A tyrosine, set in a short loop just after a proline, marked the site on S-adenosylmethionine decarboxylase proenzyme against which a nanobody was modelled. Aromatic side chains, glutamates and stretches of accessible backbone lay around it.

The target sequence: MGIHIIAEFLGVSPEKISKVEKLREILDRVVAKSNLHVISSSFHQFEPYGVSAVYLLSESHLSIHTWPEHSYAALDIFTCGKNGPAFKAFKLLVEELQPKTVKKKVIRREFLERKSGN

The starting nanobody: QVQLQESGGGLVQPGGSLRLSCAASGFNFNEGSMSWVRQAPGEGREWVSSIFLKGGVPYYADSVKGRFTIARDNVKNTLYLLMDSLKSDDTAVYYCAKPGPELSRPGSFAYWGQGTQVTVSS

All structures and binding effects described here were inferred by computation, and none was measured. Numbering is sequential along each chain and follows no antibody scheme.

At the start, the binder's CDR3 loop lay against target Phe46, Trp67 and Glu69, its CDR2 reached target Pro14, and its framework Trp47 met target Pro48 and that tyrosine, Tyr49. Each design was made from the best one so far, called the working design.

The first design was p.Ser50Phe/p.Pro106Asp. In CDR2, Ser50 had grazed target Tyr49, while Pro106 in CDR3 had rested on target Phe46 and Trp67. With these mutations, binding was expected to decrease. Phe50 packed against target Tyr49, but Asp106 found no lasting partner and the binder shifted. Placing a carboxylate beside two aromatic rings may have cost more than the new packing returned.

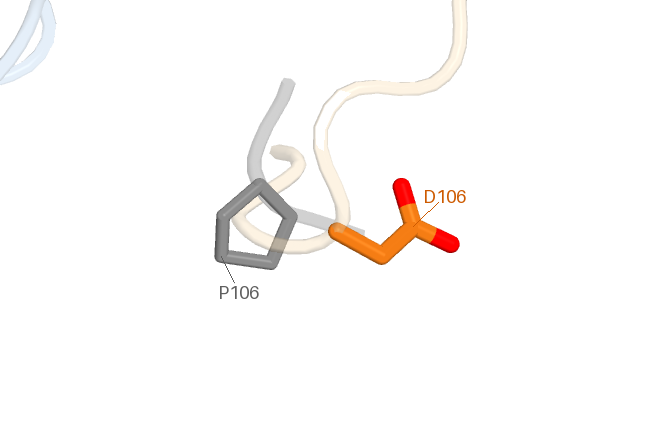
The p.Pro106Asp mutation, old side chain gray and new one orange, with no target residue (blue in other close-ups) near enough to be drawn. Throughout, dashed lines are the polar contacts of just the one model drawn; the discussion ignores those that don't recur across predictions.

Next came p.Ser33Val/p.Val57Trp/p.Tyr59Phe/p.Ser108Thr. Ser33 in CDR1 and the backbone of Ser108 in CDR3 had hydrogen-bonded to target Glu69. In CDR2, Tyr59 had covered target Ser13 through Glu15, and Val57 had lacked a stable contact. The predicted binding call was a gain, and this became the working design. Val33 met target His70, Trp57 reached target Lys100, and Phe59 spread over target Gly11 through Pro14 and Lys100, while Thr108 only brushed Glu69. Broader nonpolar packing probably outweighed the lost hydrogen bonds, although no single mutation could be credited.

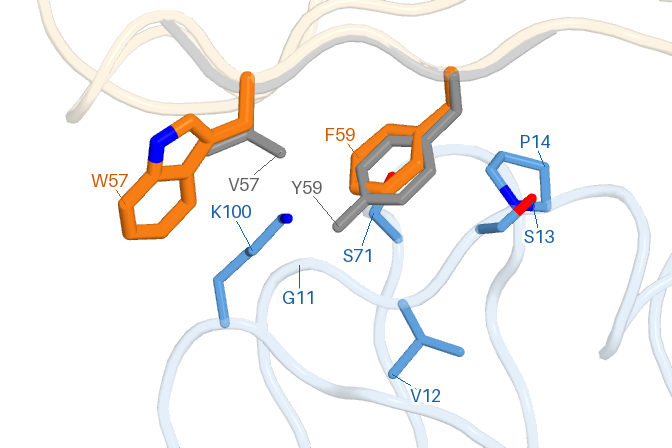
The p.Tyr59Phe/p.Val57Trp mutations with target Gly11 through Pro14, Ser71 and Lys100.

The design p.Trp57Ala/p.Leu103Pro replaced the indole lying on target Lys100 and a CDR3 leucine nestled against target Trp67, His70 and Tyr72. On a quick reading of the prediction, it seemed to hurt binding badly. Ala57 made a backbone hydrogen bond to target Lys100, but Pro103 held no contact. That bond was apparently poor compensation for two large packing surfaces.

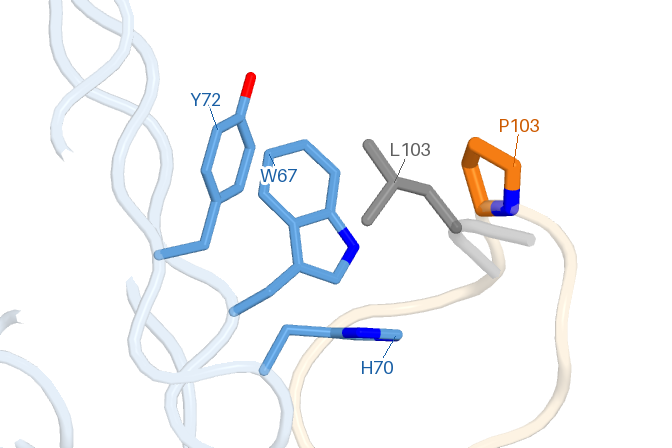
The p.Leu103Pro mutation with target Trp67, His70 and Tyr72.

In p.Ser104Pro/p.Gly107His, both original CDR3 residues had used their backbones, Ser104 to bond with target Trp67 and Gly107 with target Tyr49 and Glu69. The variant showed greatly reduced binding in the model. The binder sat differently, with His107 against target Phe46 and Trp67 and bonded to Tyr49 and Glu69, while Pro104 scarcely reached Trp67. Proline lacks an amide hydrogen and histidine needs more room than glycine, so either could have upset the original fit.

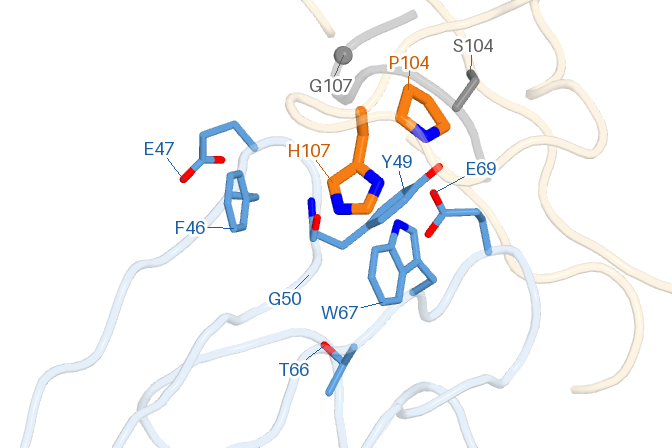
The p.Gly107His/p.Ser104Pro mutations with target Phe46, Tyr49, Trp67 and Glu69.

The design p.Lys54Arg/p.Pro58Ala altered two CDR2 residues that had made no persistent contact with the target. Once both were changed, binding was expected to increase, and they were carried into the working design. Neither new residue engaged the target, though binder Phe52 now touched target Leu10. The loop may have settled differently, but the contacts gave no firm explanation.

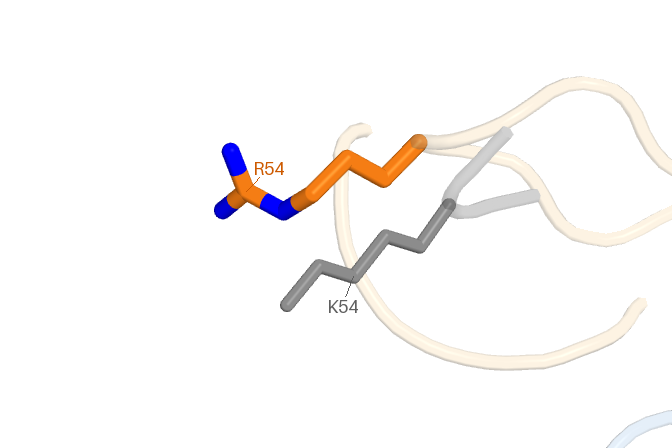
The p.Lys54Arg mutation, with no target residue close enough to be drawn.

With p.Trp57Val/p.Leu103Pro/p.Pro106Arg/p.Gly107Phe, two loops changed together. Trp57 had lain on target Lys100 and Thr101, Leu103 and Pro106 had flanked target Trp67, and Gly107 had bonded to target Tyr49 and Glu69. The computed call was a heavy loss of binding. In a new pose, Val57 grazed target Glu15, Pro103 rested on target Trp67, and Arg106 and Phe107 had no steady partners. Disturbing so many anchors at once probably undid the original arrangement.

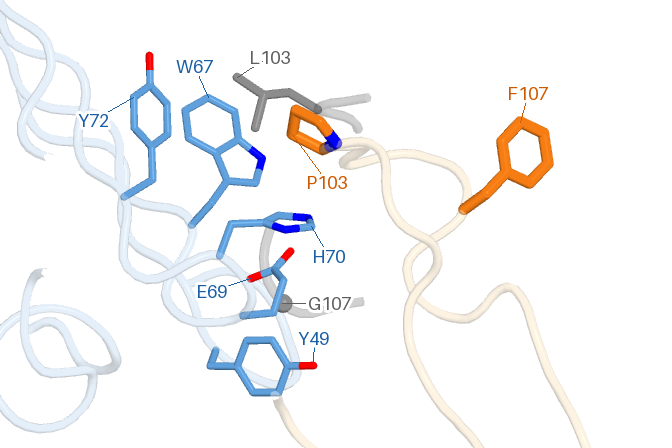
The p.Leu103Pro/p.Gly107Phe mutations with target Tyr49, Trp67, Glu69, His70 and Tyr72.

The design p.Val33Ile/p.Phe52Leu/p.Ser104Glu/p.Arg105Asn spanned all three CDRs. Val33 had touched target His70, and Phe52 target Leu10, Gly11 and Ser71. Ser104 had bonded to target Trp67, while Arg105 had lain along target Phe46 and bonded to the Glu47 backbone. At a glance, the set seemed to harm predicted binding severely. The binder slid, taking Ile33 to target Tyr49 and Glu69 and Leu52 to target Pro14. Glu104 kept the backbone bond, but Asn105 made only glancing contacts. The smaller side chains at 52 and 105 may have been unable to hold the earlier seating.

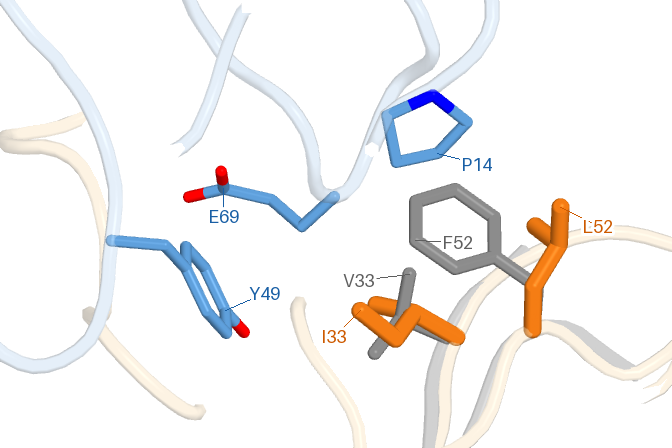
The p.Phe52Leu/p.Val33Ile mutations with target Pro14, Tyr49 and Glu69.

In p.Phe52Asn/p.Leu103Phe/p.Ser104Val/p.Thr108Asn, the residues replaced were the ring on target Leu10, Gly11 and Ser71, two neighbours engaging target Trp67, and the threonine skimming target Glu69. This variant showed reduced modelled binding. The pose shifted, and Asn52 bonded to the backbone of target Glu69. Phe103 still packed against target Trp67 and Tyr72, Val104 retained the backbone bond, and Asn108 remained marginal. Lost CDR2 packing was a plausible cause, since binder Phe59 also left target Gly11.

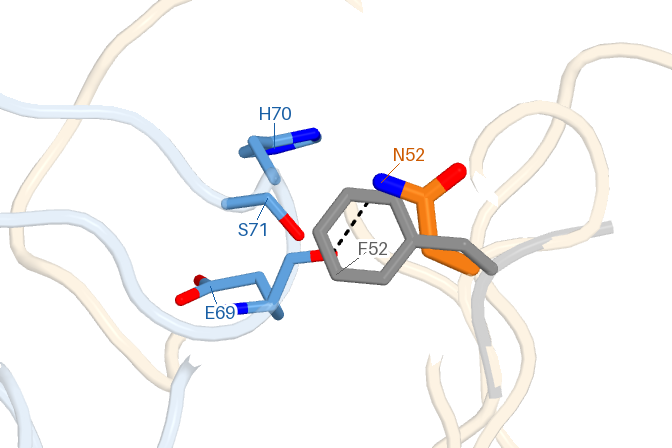
The p.Phe52Asn mutation with target Glu69, His70 and Ser71.

The design p.Gly107Asp/p.Thr108Ile exchanged the glycine bonded to target Tyr49 and Glu69, together with the threonine that just reached Glu69. With this pair in place, binding was expected to fall below that of the working design. The binder adopted another pose, in which Ile108 leaned on target Tyr49 and Asp107 was unpartnered. Crowding at 107 was a likely cause, perhaps compounded by repulsion from target Glu69.

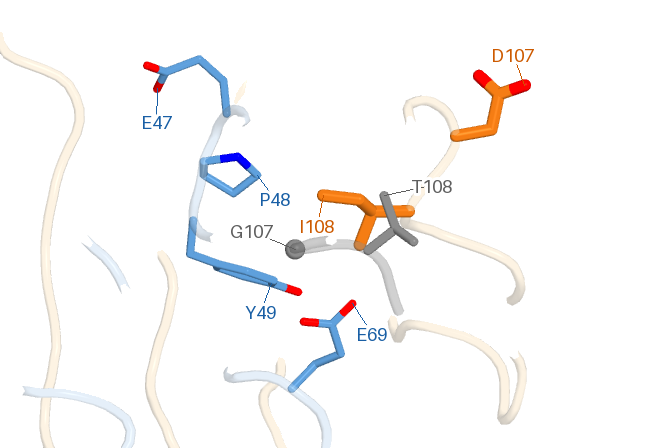
The p.Thr108Ile/p.Gly107Asp mutations with target Glu47, Pro48, Tyr49 and Glu69.

The single mutation p.Gly55Glu fell in CDR2, where the glycine had no regular contact with the target. The predicted call was a gain in binding, and Glu55 joined the working design. It made no stable contact either, so the interface did not explain the result. An effect on loop shape or overall charge remained a conjecture.

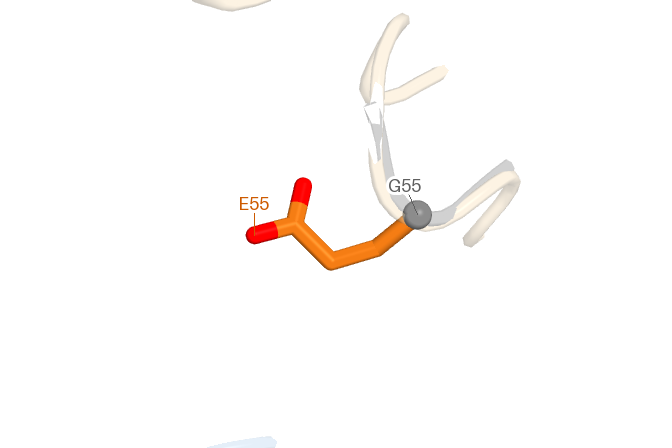
The p.Gly55Glu mutation, with no target residue within drawing distance.

Another single mutation, p.Gly107Arg, replaced the glycine whose backbone had linked target Tyr49 and Glu69. In brief, it seemed to hurt computed binding. Arg107 packed against target Phe46 and Trp67 and bonded to target Ser52, but the glycine's bonds disappeared. So did the backbone bonds from binder Trp47 to target Tyr49 and from binder Ser104 to target Trp67. This isolated change suggested that a side chain here prevented the close approach of backbone to target, even when it found contacts of its own.

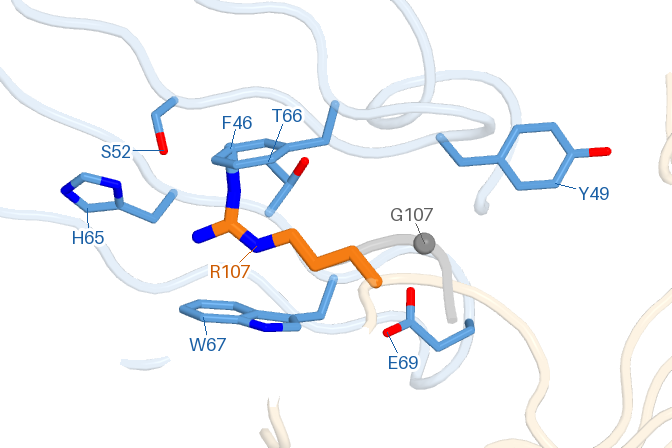
The p.Gly107Arg mutation with target Phe46, Tyr49, Ser52, Trp67 and Glu69.

The design p.Val33Ser/p.Trp57Val/p.Phe59Tyr/p.Thr108Ser restored four starting residues. Val33 had met target His70, Trp57 and Phe59 had together covered target Gly11 through Pro14, Lys100 and Thr101, and Thr108 by now had a backbone bond to target Glu69. The variant showed sharply reduced predicted binding. All four restored residues made only faint contact, and binder Arg45 and Trp47 lost their backbone bonds to target Tyr49. As a group, the replaced residues appeared to help seat the framework as well as the loops.

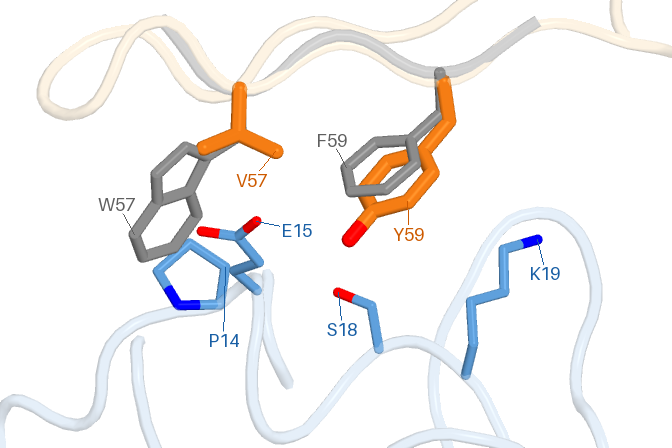
The p.Phe59Tyr/p.Trp57Val mutations with target Pro14, Glu15, Ser18 and Lys19.

In p.Trp57Asp/p.Phe59Asn, small polar residues replaced the indole on target Lys100 and Thr101 and the phenyl ring over target Gly11 through Pro14. Once they were introduced, binding was expected to decrease steeply. Asp57 still touched target Lys100 but formed no salt bridge, and Asn59 kept only target Ser13 and Pro14. The lysine apparently served better as a hydrocarbon surface for a ring than as a charge to be paired.

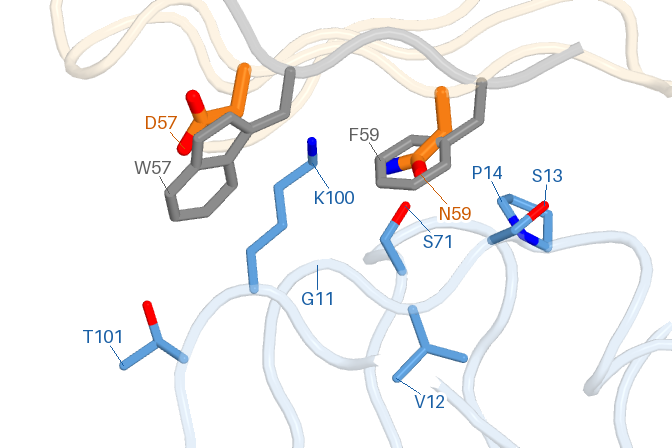
The p.Phe59Asn/p.Trp57Asp mutations with target Gly11 through Pro14, Ser71, Lys100 and Thr101.

The design p.Val33Tyr/p.Gly107Lys enlarged the valine on target His70 and the glycine bonded to target Tyr49 and Glu69. The modelled binding call was a large loss. Tyr33 spanned target Glu69 through Ser71, and Lys107 packed around target Thr66 and Trp67, yet binder Arg45 and Trp47 let go of target Tyr49. Bulk at 107 had probably disturbed that loop contact again, although Tyr33 may have contributed.

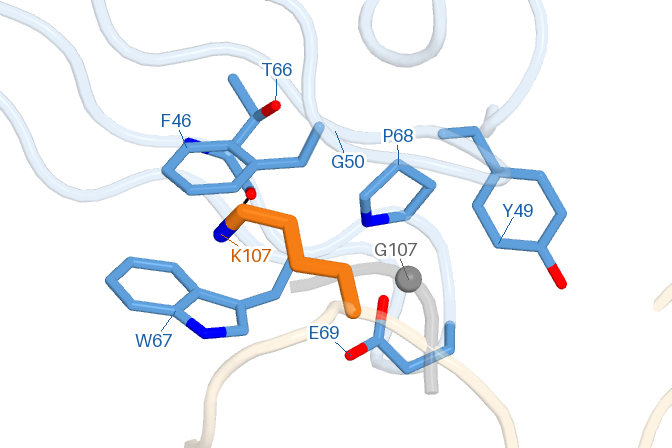
The p.Gly107Lys mutation with target Tyr49, Gly50, Thr66, Trp67 and Glu69.

In p.Trp57Ile/p.Thr108Ser, the outgoing tryptophan had covered target Lys100 and Thr101, and the threonine's backbone had bonded to target Glu69. A quick look at the prediction suggested serious harm to binding. Ile57 lay against target Glu15 instead, Ser108 hardly reached Glu69, and the shifted binder drew its Val33 off target His70. Hydrophobicity alone seemed insufficient at 57, though the change at 108 could not be excluded as a cause.

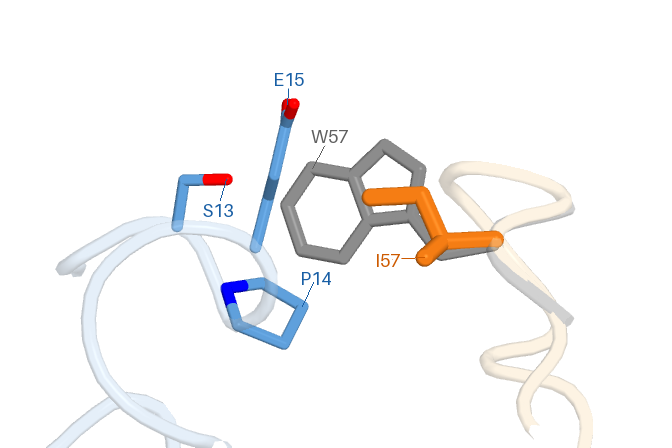
The p.Trp57Ile mutation with target Ser13, Pro14 and Glu15.

The design p.Trp57Val/p.Gly107Phe removed the ring from target Lys100 and Thr101 and added one where glycine had bonded to target Tyr49 and Glu69. The variant showed much weaker computed binding. In a different pose, Val57 met target Glu15 and Phe107 met target Pro48 and Tyr49. The new packing probably could not make up for anchors lost in both loops.

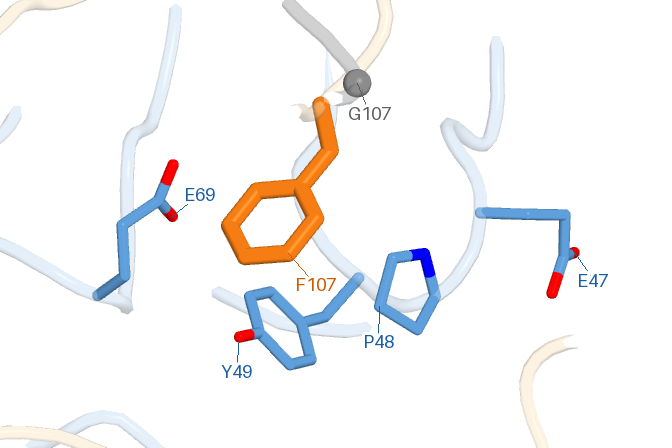
The p.Gly107Phe mutation with target Glu47, Pro48, Tyr49 and Glu69.

The best design overall therefore carried p.Ser33Val/p.Lys54Arg/p.Gly55Glu/p.Val57Trp/p.Pro58Ala/p.Tyr59Phe/p.Ser108Thr. It was predicted to bind far better than the starting nanobody, and its interface was modelled with confidence.

Its sequence: QVQLQESGGGLVQPGGSLRLSCAASGFNFNEGVMSWVRQAPGEGREWVSSIFLREGWAFYADSVKGRFTIARDNVKNTLYLLMDSLKSDDTAVYYCAKPGPELSRPGTFAYWGQGTQVTVSS

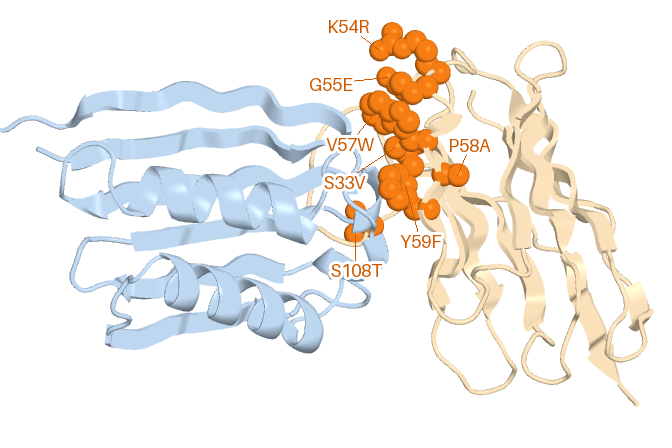
The final complex, target pale blue and binder pale orange, with side chains that differ from the start as orange spheres.

The predictions favored a binder with broad aromatic surfaces in CDR2: Phe52 on target Leu10, Gly11 and Ser71, Trp57 on target Lys100 and Thr101, and Phe59 across target Gly11 through Pro14. They also favored a compact Val33 beside target His70, with Leu103, Arg105 and Pro106 against the target's aromatic patch of Phe46, Trp67 and Tyr72. Most of these preferences rested on grouped mutations. Arg54, Glu55 and Ala58 were favored too, for reasons that direct contacts did not reveal.

Backbone hydrogen bonds completed the modelled interface, running from binder Arg45, Trp47 and Gly107 to target Tyr49, from Ser104 to target Trp67, and from Gly107 and Thr108 to target Glu69. Position 107 was best left as glycine, since every design with a side chain there fared worse. The predictions likewise argued against shrinking the CDR2 rings, placing proline at 103 or 104, and accepting new contacts that displaced the binder from the target's Tyr49 loop.